# Side-chain changes in a nanobody designed against corrinoid adenosyltransferase

The target is a corrinoid adenosyltransferase from the Terrabacteria group, possibly a single domain of the enzyme. The site is a largely helical surface with adjoining loops, and the binder is a 126-residue nanobody. All structures and binding outcomes here are computed, and none is measured in the laboratory.

Target sequence: MKIYTKKGDHGQTSLLNERVSKTDLRIEINGQIDELLVELAMFIEAIKEKGEDNIYLQLKAIYRDLFKLMSIIADKQKVLNLSINDTDITKLEQTIDSLSAHLPPLNSFIYYMGTKEAMVCQKIRAKVRGVERLMVHLFETDELDERILMYLNRLSDYFYTLGRYLNVLSGYEEEKLIL

Starting nanobody: QVQLQESGGGLVMTGGSLRLSCAVSGRTDSILVMAWFRQAPGKEREFVSGMEIILGLKYSADSVKDRFTISRDKTKNTVYLQMNSLKPEDTAVYYCAATTRGGRDSVKSPEGYDYWGQGTQVTVSS

Structure prediction before any mutation:
């Protein structure tokens, strides 16, 4: 009997299966959102130094939305009556549309290099996409409001667009990535 | 397509205040950034303060960041520069500038701006 070869595979497989349990998945999602909130807080402080309240207030509203999402995910019995609203999504879309009007059309991938703030936006976008992937798995077994996935999807587009816009403002030319 | 007209310049004593105005007309919906530049005699035009319009991001030169504040009145299509604690070194012609495009030049560079006002003189006496 080759205990190490077969037991190792079974043990590793069993541990992986245990790590994807529904309870562990909610804990994992909220851990990822907490990391996202830390990155967002650092970005908000950087934007605050530039003085104008428009983007600062929107970013703080996004912070509150994400914190609310952590509460929704933790609230299995739905006693808090919290939700992501259509207006939370619409506000993201309005900003995306306004910024996109000043961006070159995309017909290829681009490199993520740019100004420090633009690259932080891409880091936040990537973390949002990680949360979204885990949330899709949770939706396979739990009934949750579809606006949660809509919000996360739009939020990744928001930070992608914002990062590109910050590069445009600084005069940083986007470099196309050709495969 | 965009016209800019500065006003509010003049003579002021050291430590005094002035508020410059930039009236904006034409295709104002296309403006991406508004900025103030200044040019002292014999010197290059230099950035003072600017505002990105969509997000409301503000930028200031280090030499003025604690004394000058840029602001906008959307209803009047007017951008302001509030200048406090004025020093003789602030003596210059002040220009309002705007761009409708993002691009290759920083918001702090004169080359990044397509539209310019005629300028308003600010003189700070000792």
């Amino acid at each position: 009997m080759k205990i190490y070869t077969k037991k190792g595979d079974h043990g590793q497989t069993s541990l992986l299966n245990e790590r994807v349990s529904k309870t562990d998945l909610r804990i994992e999602i909220n851990g990822q959102i907490d990391e996202l909130l830390v990155e967002l807080a650092m970005f908000i402080e950087a934007i605050k130094e530039k003085g104008e309240d428009n983007i600062y207030l929107q970013l703080k509203a996004i912070y509150r939305d994400l914190f609310k999402l952590m509460s929704i995910i933790a609230d299995k019995q739905k006693v808090l009556n919290l939700s992501i609203n259509d207006t939370d999504i619409t506000k993201l879309e309005q900003t995306i549309d306004s910024l996109s009007a000043h961006l070159p059309p995309l017909n290829s991938f681009i490199y993520y290099m740019g100004t420090k703030e633009a690259m932080v936006c891409q880091k936040i976008r990537a973390k949002v996409r990680g949360v979204e992937r885990l949330m899709v798995h949770l939706f396979e077994t739990d009934e949750l409001d579809e606006r949660i996935l809509m919000y996360l999807n739009r939020l990744s587009d928001y930070f992608y667009t914002l990062g590109r816009y910050l590069n445009v403002l600084s005069g940083y030319e986007e470099e196309k990535l050709i495969l | 397509q965009v016209q800019l007209q500065e006003s509010g310049g003049g003579l002021v004593m050291t430590g005094g205040s002035l508020r410059l105005s930039c009236a904006v007309s034409g295709r104002t919906d296309s403006i991406l950034v508004m900025a103030w530049f200044r040019q002292a005699p014999g010197k290059e035009r230099e950035f003072v303060s600017g505002m990105e319009i969509i997000l409301g991001l503000k930028y200031s030169a280090d030499s003025v960041k604690d004394r000058f504040t840029i602001s906008r009145d959307k209803t009047k299509n007017t951008v302001y520069l509030q200048m406090n604690s004025l020093k003789p070194e602030d003596t210059a012609v002040y220009y309002c500038a705007a761009t409708t495009r993002g691009g290759r030049d920083s918001v702090k560079s004169p080359e990044g701006y397509d539209y310019w006002g005629q300028g308003t003189q600010v003189t700070v006496s000792s």

Numbering runs sequentially along each chain, without an antibody scheme. At the start, binder Leu32 in CDR1 lies against target His102, Tyr165 and Leu169. CDR2 reaches from those residues across target Leu99 to Ile55, Ile47 and Lys50, while binder Val107 in CDR3 meets target Leu169. Each variant is built on and compared with the baseline, the best design so far.

## Ser106Gly

Where Ser106Gly is made, the binder's predicted affinity climbs. In CDR3, Ser106 only grazes target Leu169, Ser170 and Gly171, and glycine adds just a light touch on Val168. Neighboring binder Val107, however, gains a backbone hydrogen bond with target Leu169. Glycine's flexibility may let the loop settle against this helix end. The change is carried forward.

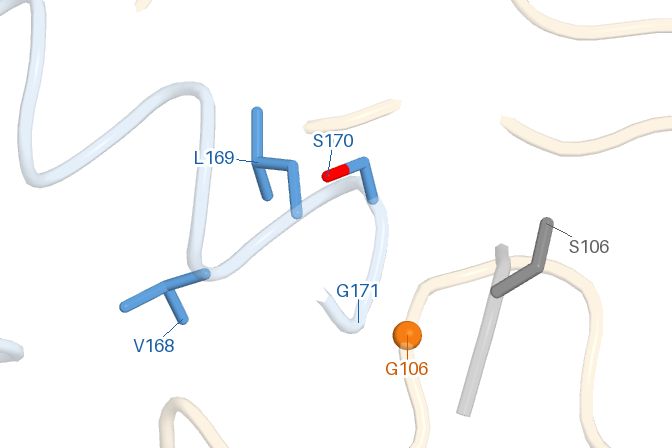
Ser106Gly near target Val168, Leu169, Ser170 and Gly171, with the old side chain in gray, the new in orange and target residues in blue. Throughout, dashed lines are the polar contacts of just the one model drawn; the text counts only contacts that most of the models share.

## Gly102Pro

For the Gly102Pro variant, predicted affinity rises above the baseline. Binder Gly102 in CDR3 brushes target His102 and Val168, whereas proline packs against Val168. Its ring offers nonpolar surface and may also steady the loop, apparently outweighing the lost contact between binder Leu32 and target Tyr165. Pro102 joins the baseline.

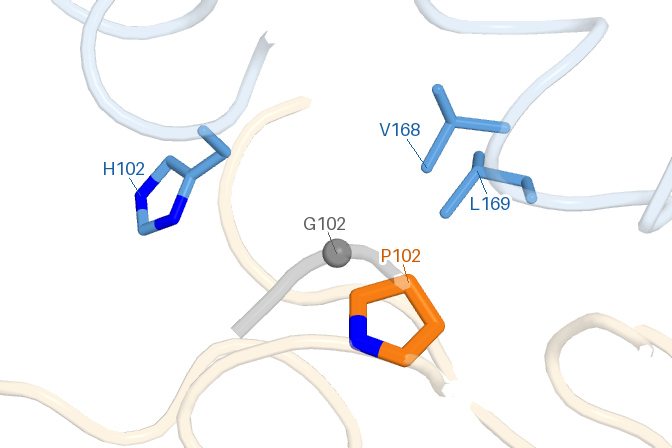
Gly102Pro beside target His102, Val168 and Leu169.

## Tyr59Arg

Relative to the baseline, Tyr59Arg makes the modelled interaction much weaker. The CDR2 tyrosine rests on target Leu169, while arginine only skims Glu49 and Ser170. A flexible, charged side chain is probably a poor substitute for an aromatic ring beside leucine. Binder Leu32 regains target Tyr165, but this does not compensate, and Tyr59 stays.

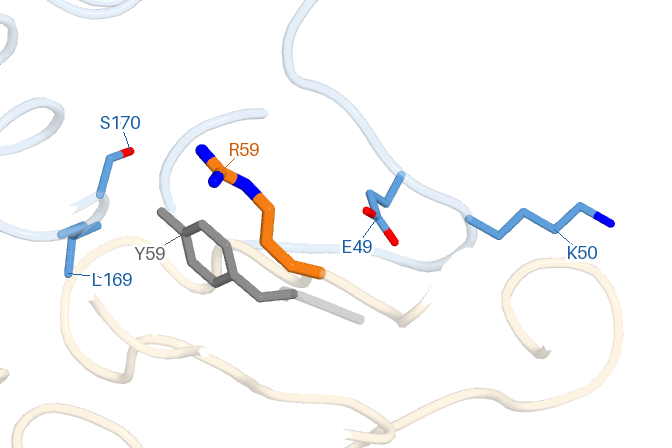
Tyr59Arg with target Glu49, Lys50, Leu169 and Ser170.

## Gly56Pro

The predicted binding outcome for Gly56Pro is a large loss. Gly56 in CDR2 lies just within reach of target Asp53. With proline, the binder has no reliable modelled placement, so new contacts cannot be described. Proline may forbid a backbone shape that this loop needs, and the change is dropped.

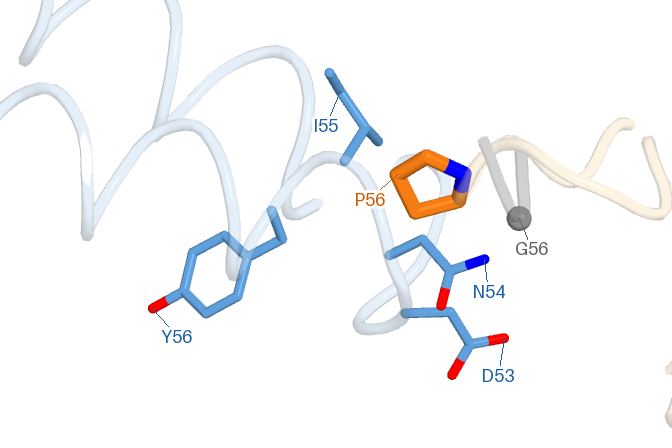
Gly56Pro, overlaid on the earlier design's pose, with target Asp53, Asn54, Ile55 and Tyr56.

## Leu55Lys

With Leu55Lys, predicted affinity drops steeply. Binder Leu55 in CDR2 nestles among target Ile55, Leu99 and Tyr165 and forms a backbone hydrogen bond with that isoleucine. The lysine variant cannot be positioned with confidence. Placing a charge among these largely nonpolar side chains is likely to be costly, and Leu55 is kept.

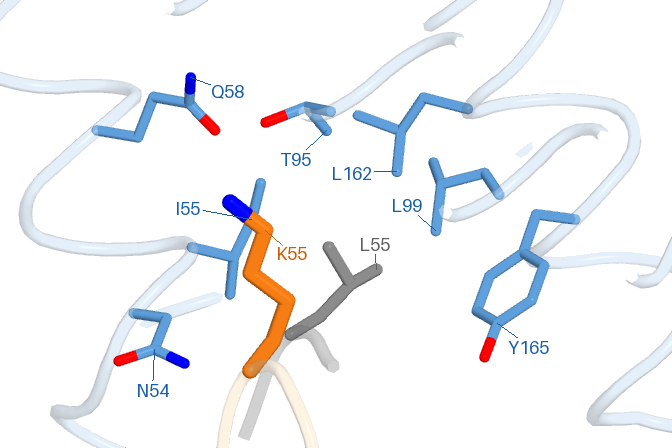
Leu55Lys, superposed on the earlier design's pose, with target Asn54, Ile55, Gln58, Thr95, Leu99, Leu162 and Tyr165.

## Val107Ser

For the Val107Ser variant, computed affinity falls. Valine both packs against target Leu169 and bonds to its backbone, whereas serine keeps no consistent target contact. Binder Tyr59 also leaves Leu169, although binder Leu55 gains target Leu162. A small polar side chain seems unable to hold CDR3 against the leucine. The baseline is unchanged.

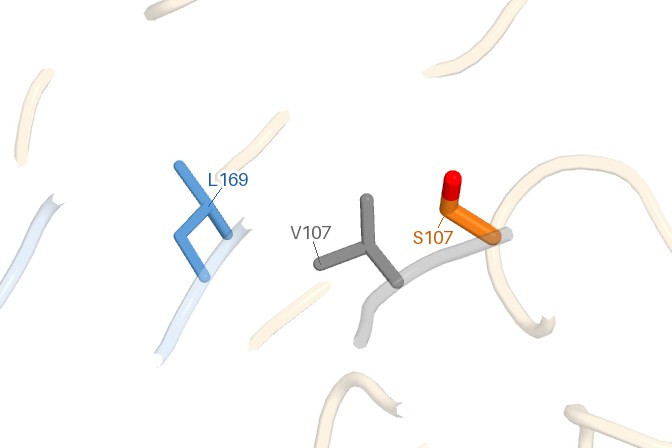
Val107Ser next to target Leu169.

## Leu55Gly

Leu55Gly makes the predicted interaction far weaker than the baseline's. Glycine removes the side chain that fits among target Ile55, Leu99 and Tyr165, and no dependable binding arrangement emerges. Together with the lysine variant, this suggests that the position needs nonpolar bulk, and that avoiding charge is not enough. Leucine remains.

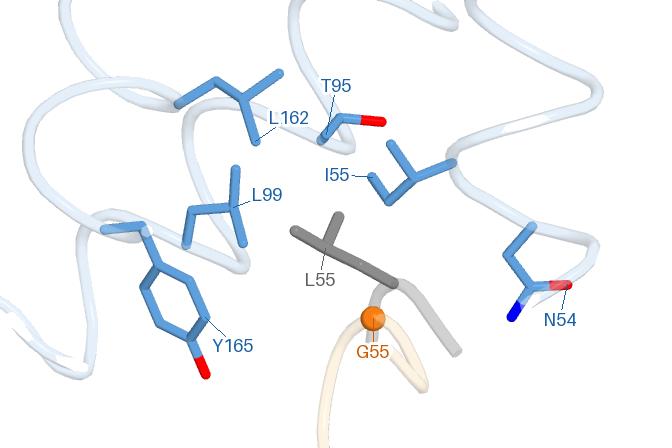
Leu55Gly with target Asn54, Ile55, Thr95, Leu99, Leu162 and Tyr165.

## Tyr59Val

The computed outcome for Tyr59Val is a large loss of binding. Tyrosine's packing on target Leu169 disappears, and valine finds no lasting contact in its place. Valine is nonpolar but short, so the reach and shape of the ring probably matter as well. The change is not adopted.

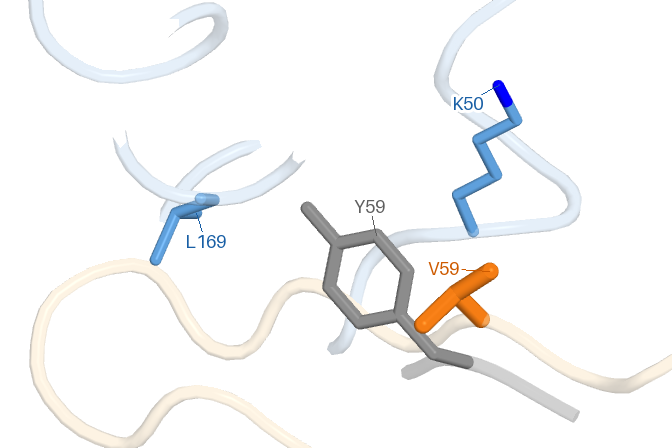
Tyr59Val near target Lys50 and Leu169.

## Gly56Thr

Where Gly56Thr is made, predicted affinity slips. Glycine scarcely meets target Asp53, while threonine presses against Asp53 and Asn54 and hydrogen-bonds to the Asn54 backbone. The added contacts do not explain the loss. A branched residue may strain a turn that glycine adopts easily, and Gly56 is retained.

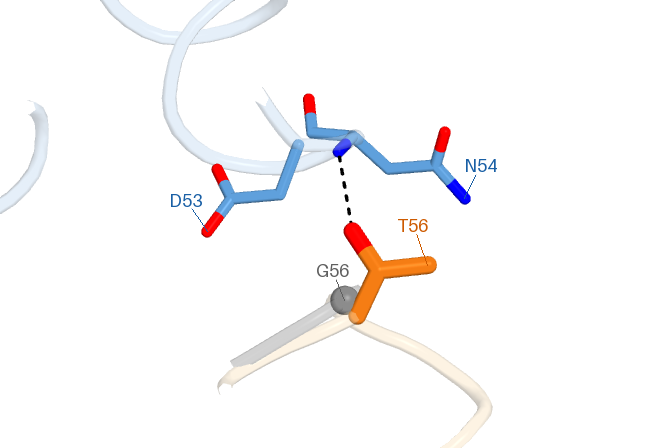
Gly56Thr beside target Asp53 and Asn54.

## Gly56Gln

For the Gly56Gln variant, modelled affinity falls below the baseline. Glutamine trades the faint contact with target Asp53 for packing on Asn54. Binder Leu32, Ile54 and Pro102 gain contact with target Tyr165, His102 and Leu169, respectively, while binder Tyr59 loses Leu169. An unbranched residue thus also fares poorly, suggesting a preference for glycine itself. The baseline stands.

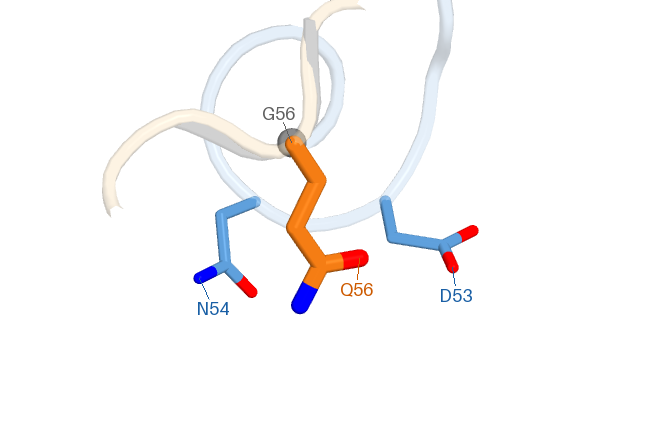
Gly56Gln beside target Asp53 and Asn54.

## Leu32Ser

Leu32Ser makes the predicted interaction neither stronger nor weaker. Serine lies against target His102, as leucine does. Elsewhere, binder Leu55, Arg101 and Pro102 pick up target Leu162, Pro104 and Leu169, respectively, without net benefit. This CDR1 position appears not to need a large nonpolar side chain. The change is not carried forward.

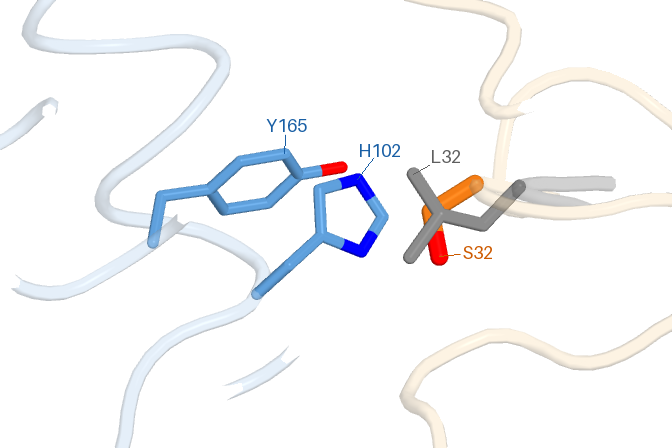
Leu32Ser with target His102 and Tyr165.

## Gly56Arg and Tyr59Met

The predicted binding outcome for Gly56Arg with Tyr59Met is a loss. Arg56 packs against target Asn54 in place of glycine's slight contact with Asp53, and Met59 gives up tyrosine's hold on target Leu169 without a stable replacement. Both positions are sensitive in earlier variants, but the effects cannot be separated here. Neither change is kept.

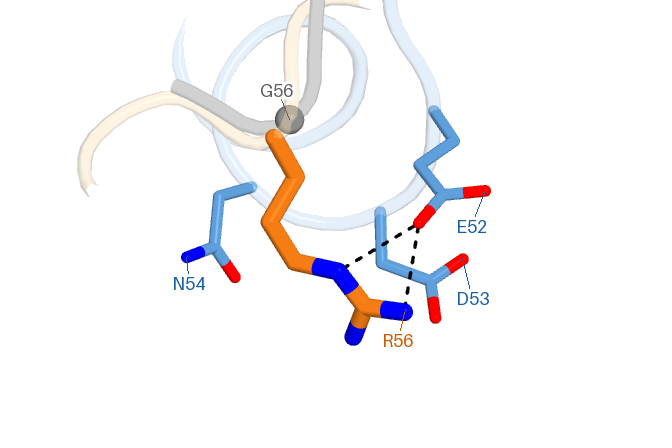
Gly56Arg with target Glu52, Asp53 and Asn54.

## Leu32Asn

With Leu32Asn, predicted affinity is essentially preserved. Asparagine maintains the packing on target His102 and adds a hydrogen bond to Tyr165. That bond may only repay the cost of taking the amide out of water. As with serine, the position tolerates polarity, and the baseline keeps leucine.

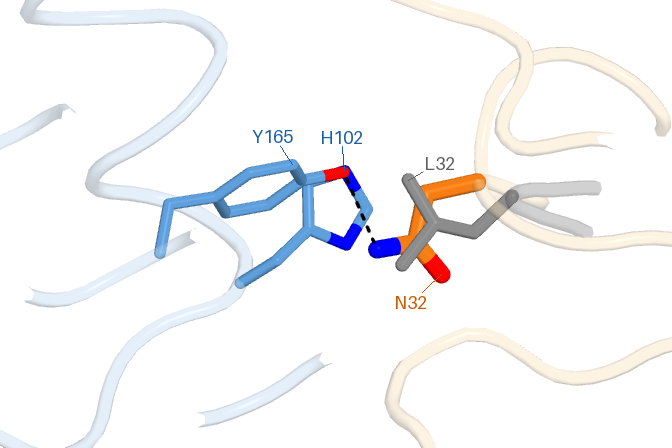
Leu32Asn with target His102 and Tyr165.

## Leu32Ile and Val107Phe

For the variant combining Leu32Ile and Val107Phe, computed affinity rises. Ile32 still meets target His102, and Phe107 preserves valine's packing and backbone hydrogen bond with target Leu169. In CDR2, Ile53 gains a backbone hydrogen bond to target Asn54, Leu55 reaches target Leu162, and Tyr59 adds target Lys50.

The tolerance of position 32 hints that the aromatic ring is responsible, perhaps by reseating the binder, but neither change is tested alone on this baseline. Both are carried forward.

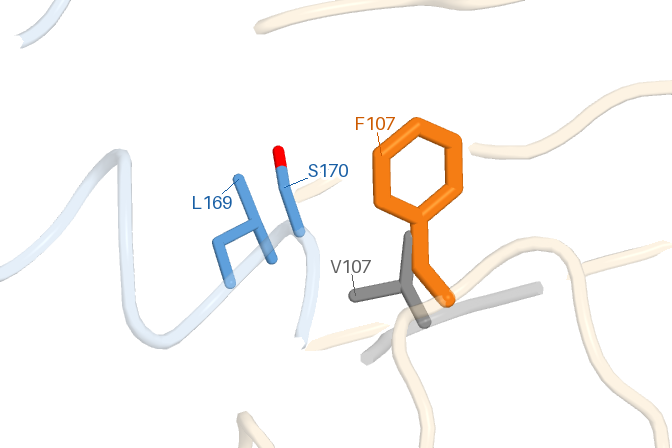
Val107Phe beside target Leu169 and Ser170.

## Gly103Arg

Relative to the new baseline, Gly103Arg leaves the modelled interaction about as strong. At this CDR3 position, glycine and arginine both merely brush target Val168 and Gly171, suggesting a peripheral location. Binder Tyr59 loses its packing on target Leu169 without evident cost, so that contact alone may not explain the tyrosine's value. Gly103 stays.

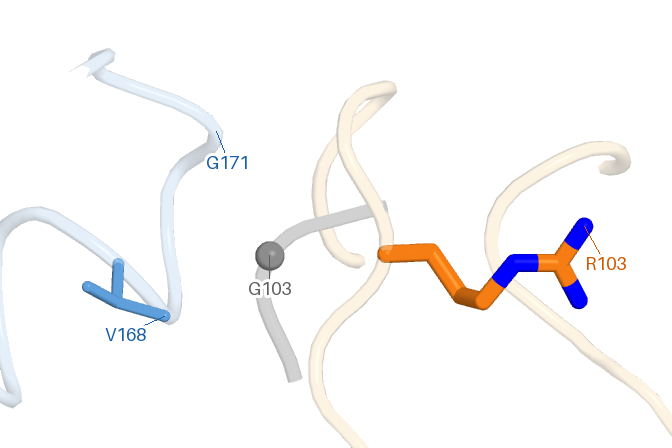
Gly103Arg near target Val168 and Gly171.

## Lys58Arg

The predicted binding outcome for Lys58Arg is no appreciable change. Arginine keeps this CDR2 position's backbone hydrogen bond with target Lys50 and adds a salt bridge to target Asp53. Surface salt bridges compete with water and often contribute little, which may apply here. The baseline retains lysine.

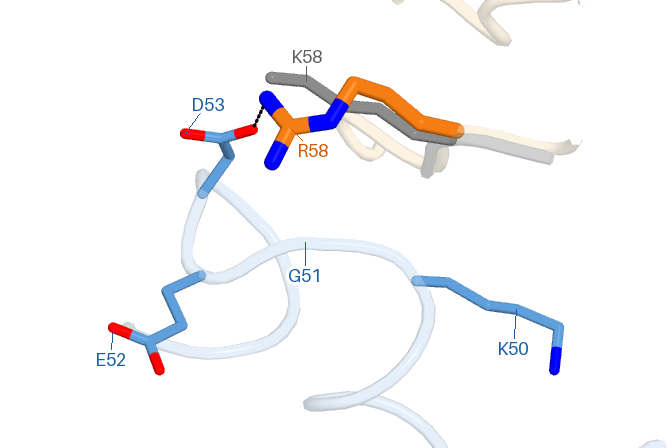
Lys58Arg with target Lys50, Gly51, Glu52 and Asp53.

## Phe107Leu

Where Phe107Leu is made, predicted affinity drops sharply. Leucine only grazes target Leu169, losing phenylalanine's packing and backbone hydrogen bond. Binder Ile53 also loses its bond to target Asn54, and binder Tyr59 leaves Leu169. Since the smaller valine does engage Leu169 in earlier designs, shape seems to matter beyond size or nonpolar character. Phe107 is kept.

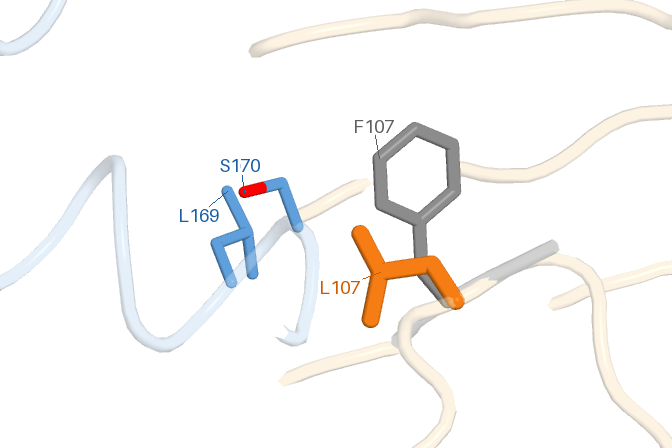
Phe107Leu beside target Leu169 and Ser170.

## The final design

The best design carries Leu32Ile, Gly102Pro, Ser106Gly and Val107Phe. It is predicted to bind far better than the starting nanobody, and its interface is modelled with confidence.

Final nanobody: QVQLQESGGGLVMTGGSLRLSCAVSGRTDSIIVMAWFRQAPGKEREFVSGMEIILGLKYSADSVKDRFTISRDKTKNTVYLQMNSLKPEDTAVYYCAATTRPGRDGFKSPEGYDYWGQGTQVTVSS

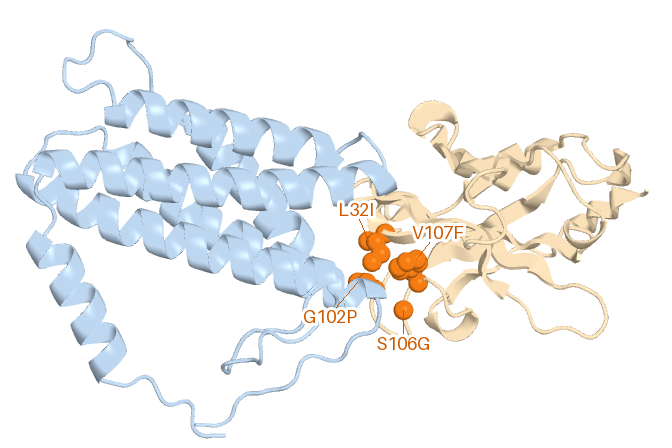
The whole final complex, with the target in pale blue, the binder in pale orange and side chains that differ from the start as orange spheres.

## What the target wants from a binder

The predictions favor nonpolar packing supported by backbone hydrogen bonds. In CDR2, they favor leucine at 55, among target Ile55, Leu99, Leu162 and Tyr165, followed by glycine at 56 and tyrosine at 59, which lies against target Lys50 and Leu169. Binder Glu52 hydrogen-bonds to target Tyr165, binder Ile54 meets target Leu99, and binder Leu57 covers target Ile47, Lys50 and Ile55, but these positions are not varied, so their preferences are unknown.

In CDR3, the predictions favor proline at 102 against target Val168, glycine at 106, and phenylalanine at 107 against target Leu169. Binder positions 32, 58 and 103 tolerate the replacements tried, and added polar contacts at 32 and 58 bring no predicted gain. The computed outcomes argue against charge or loss of bulk at 55, adding a side chain at 56, removing the ring at 59, and serine or leucine at 107.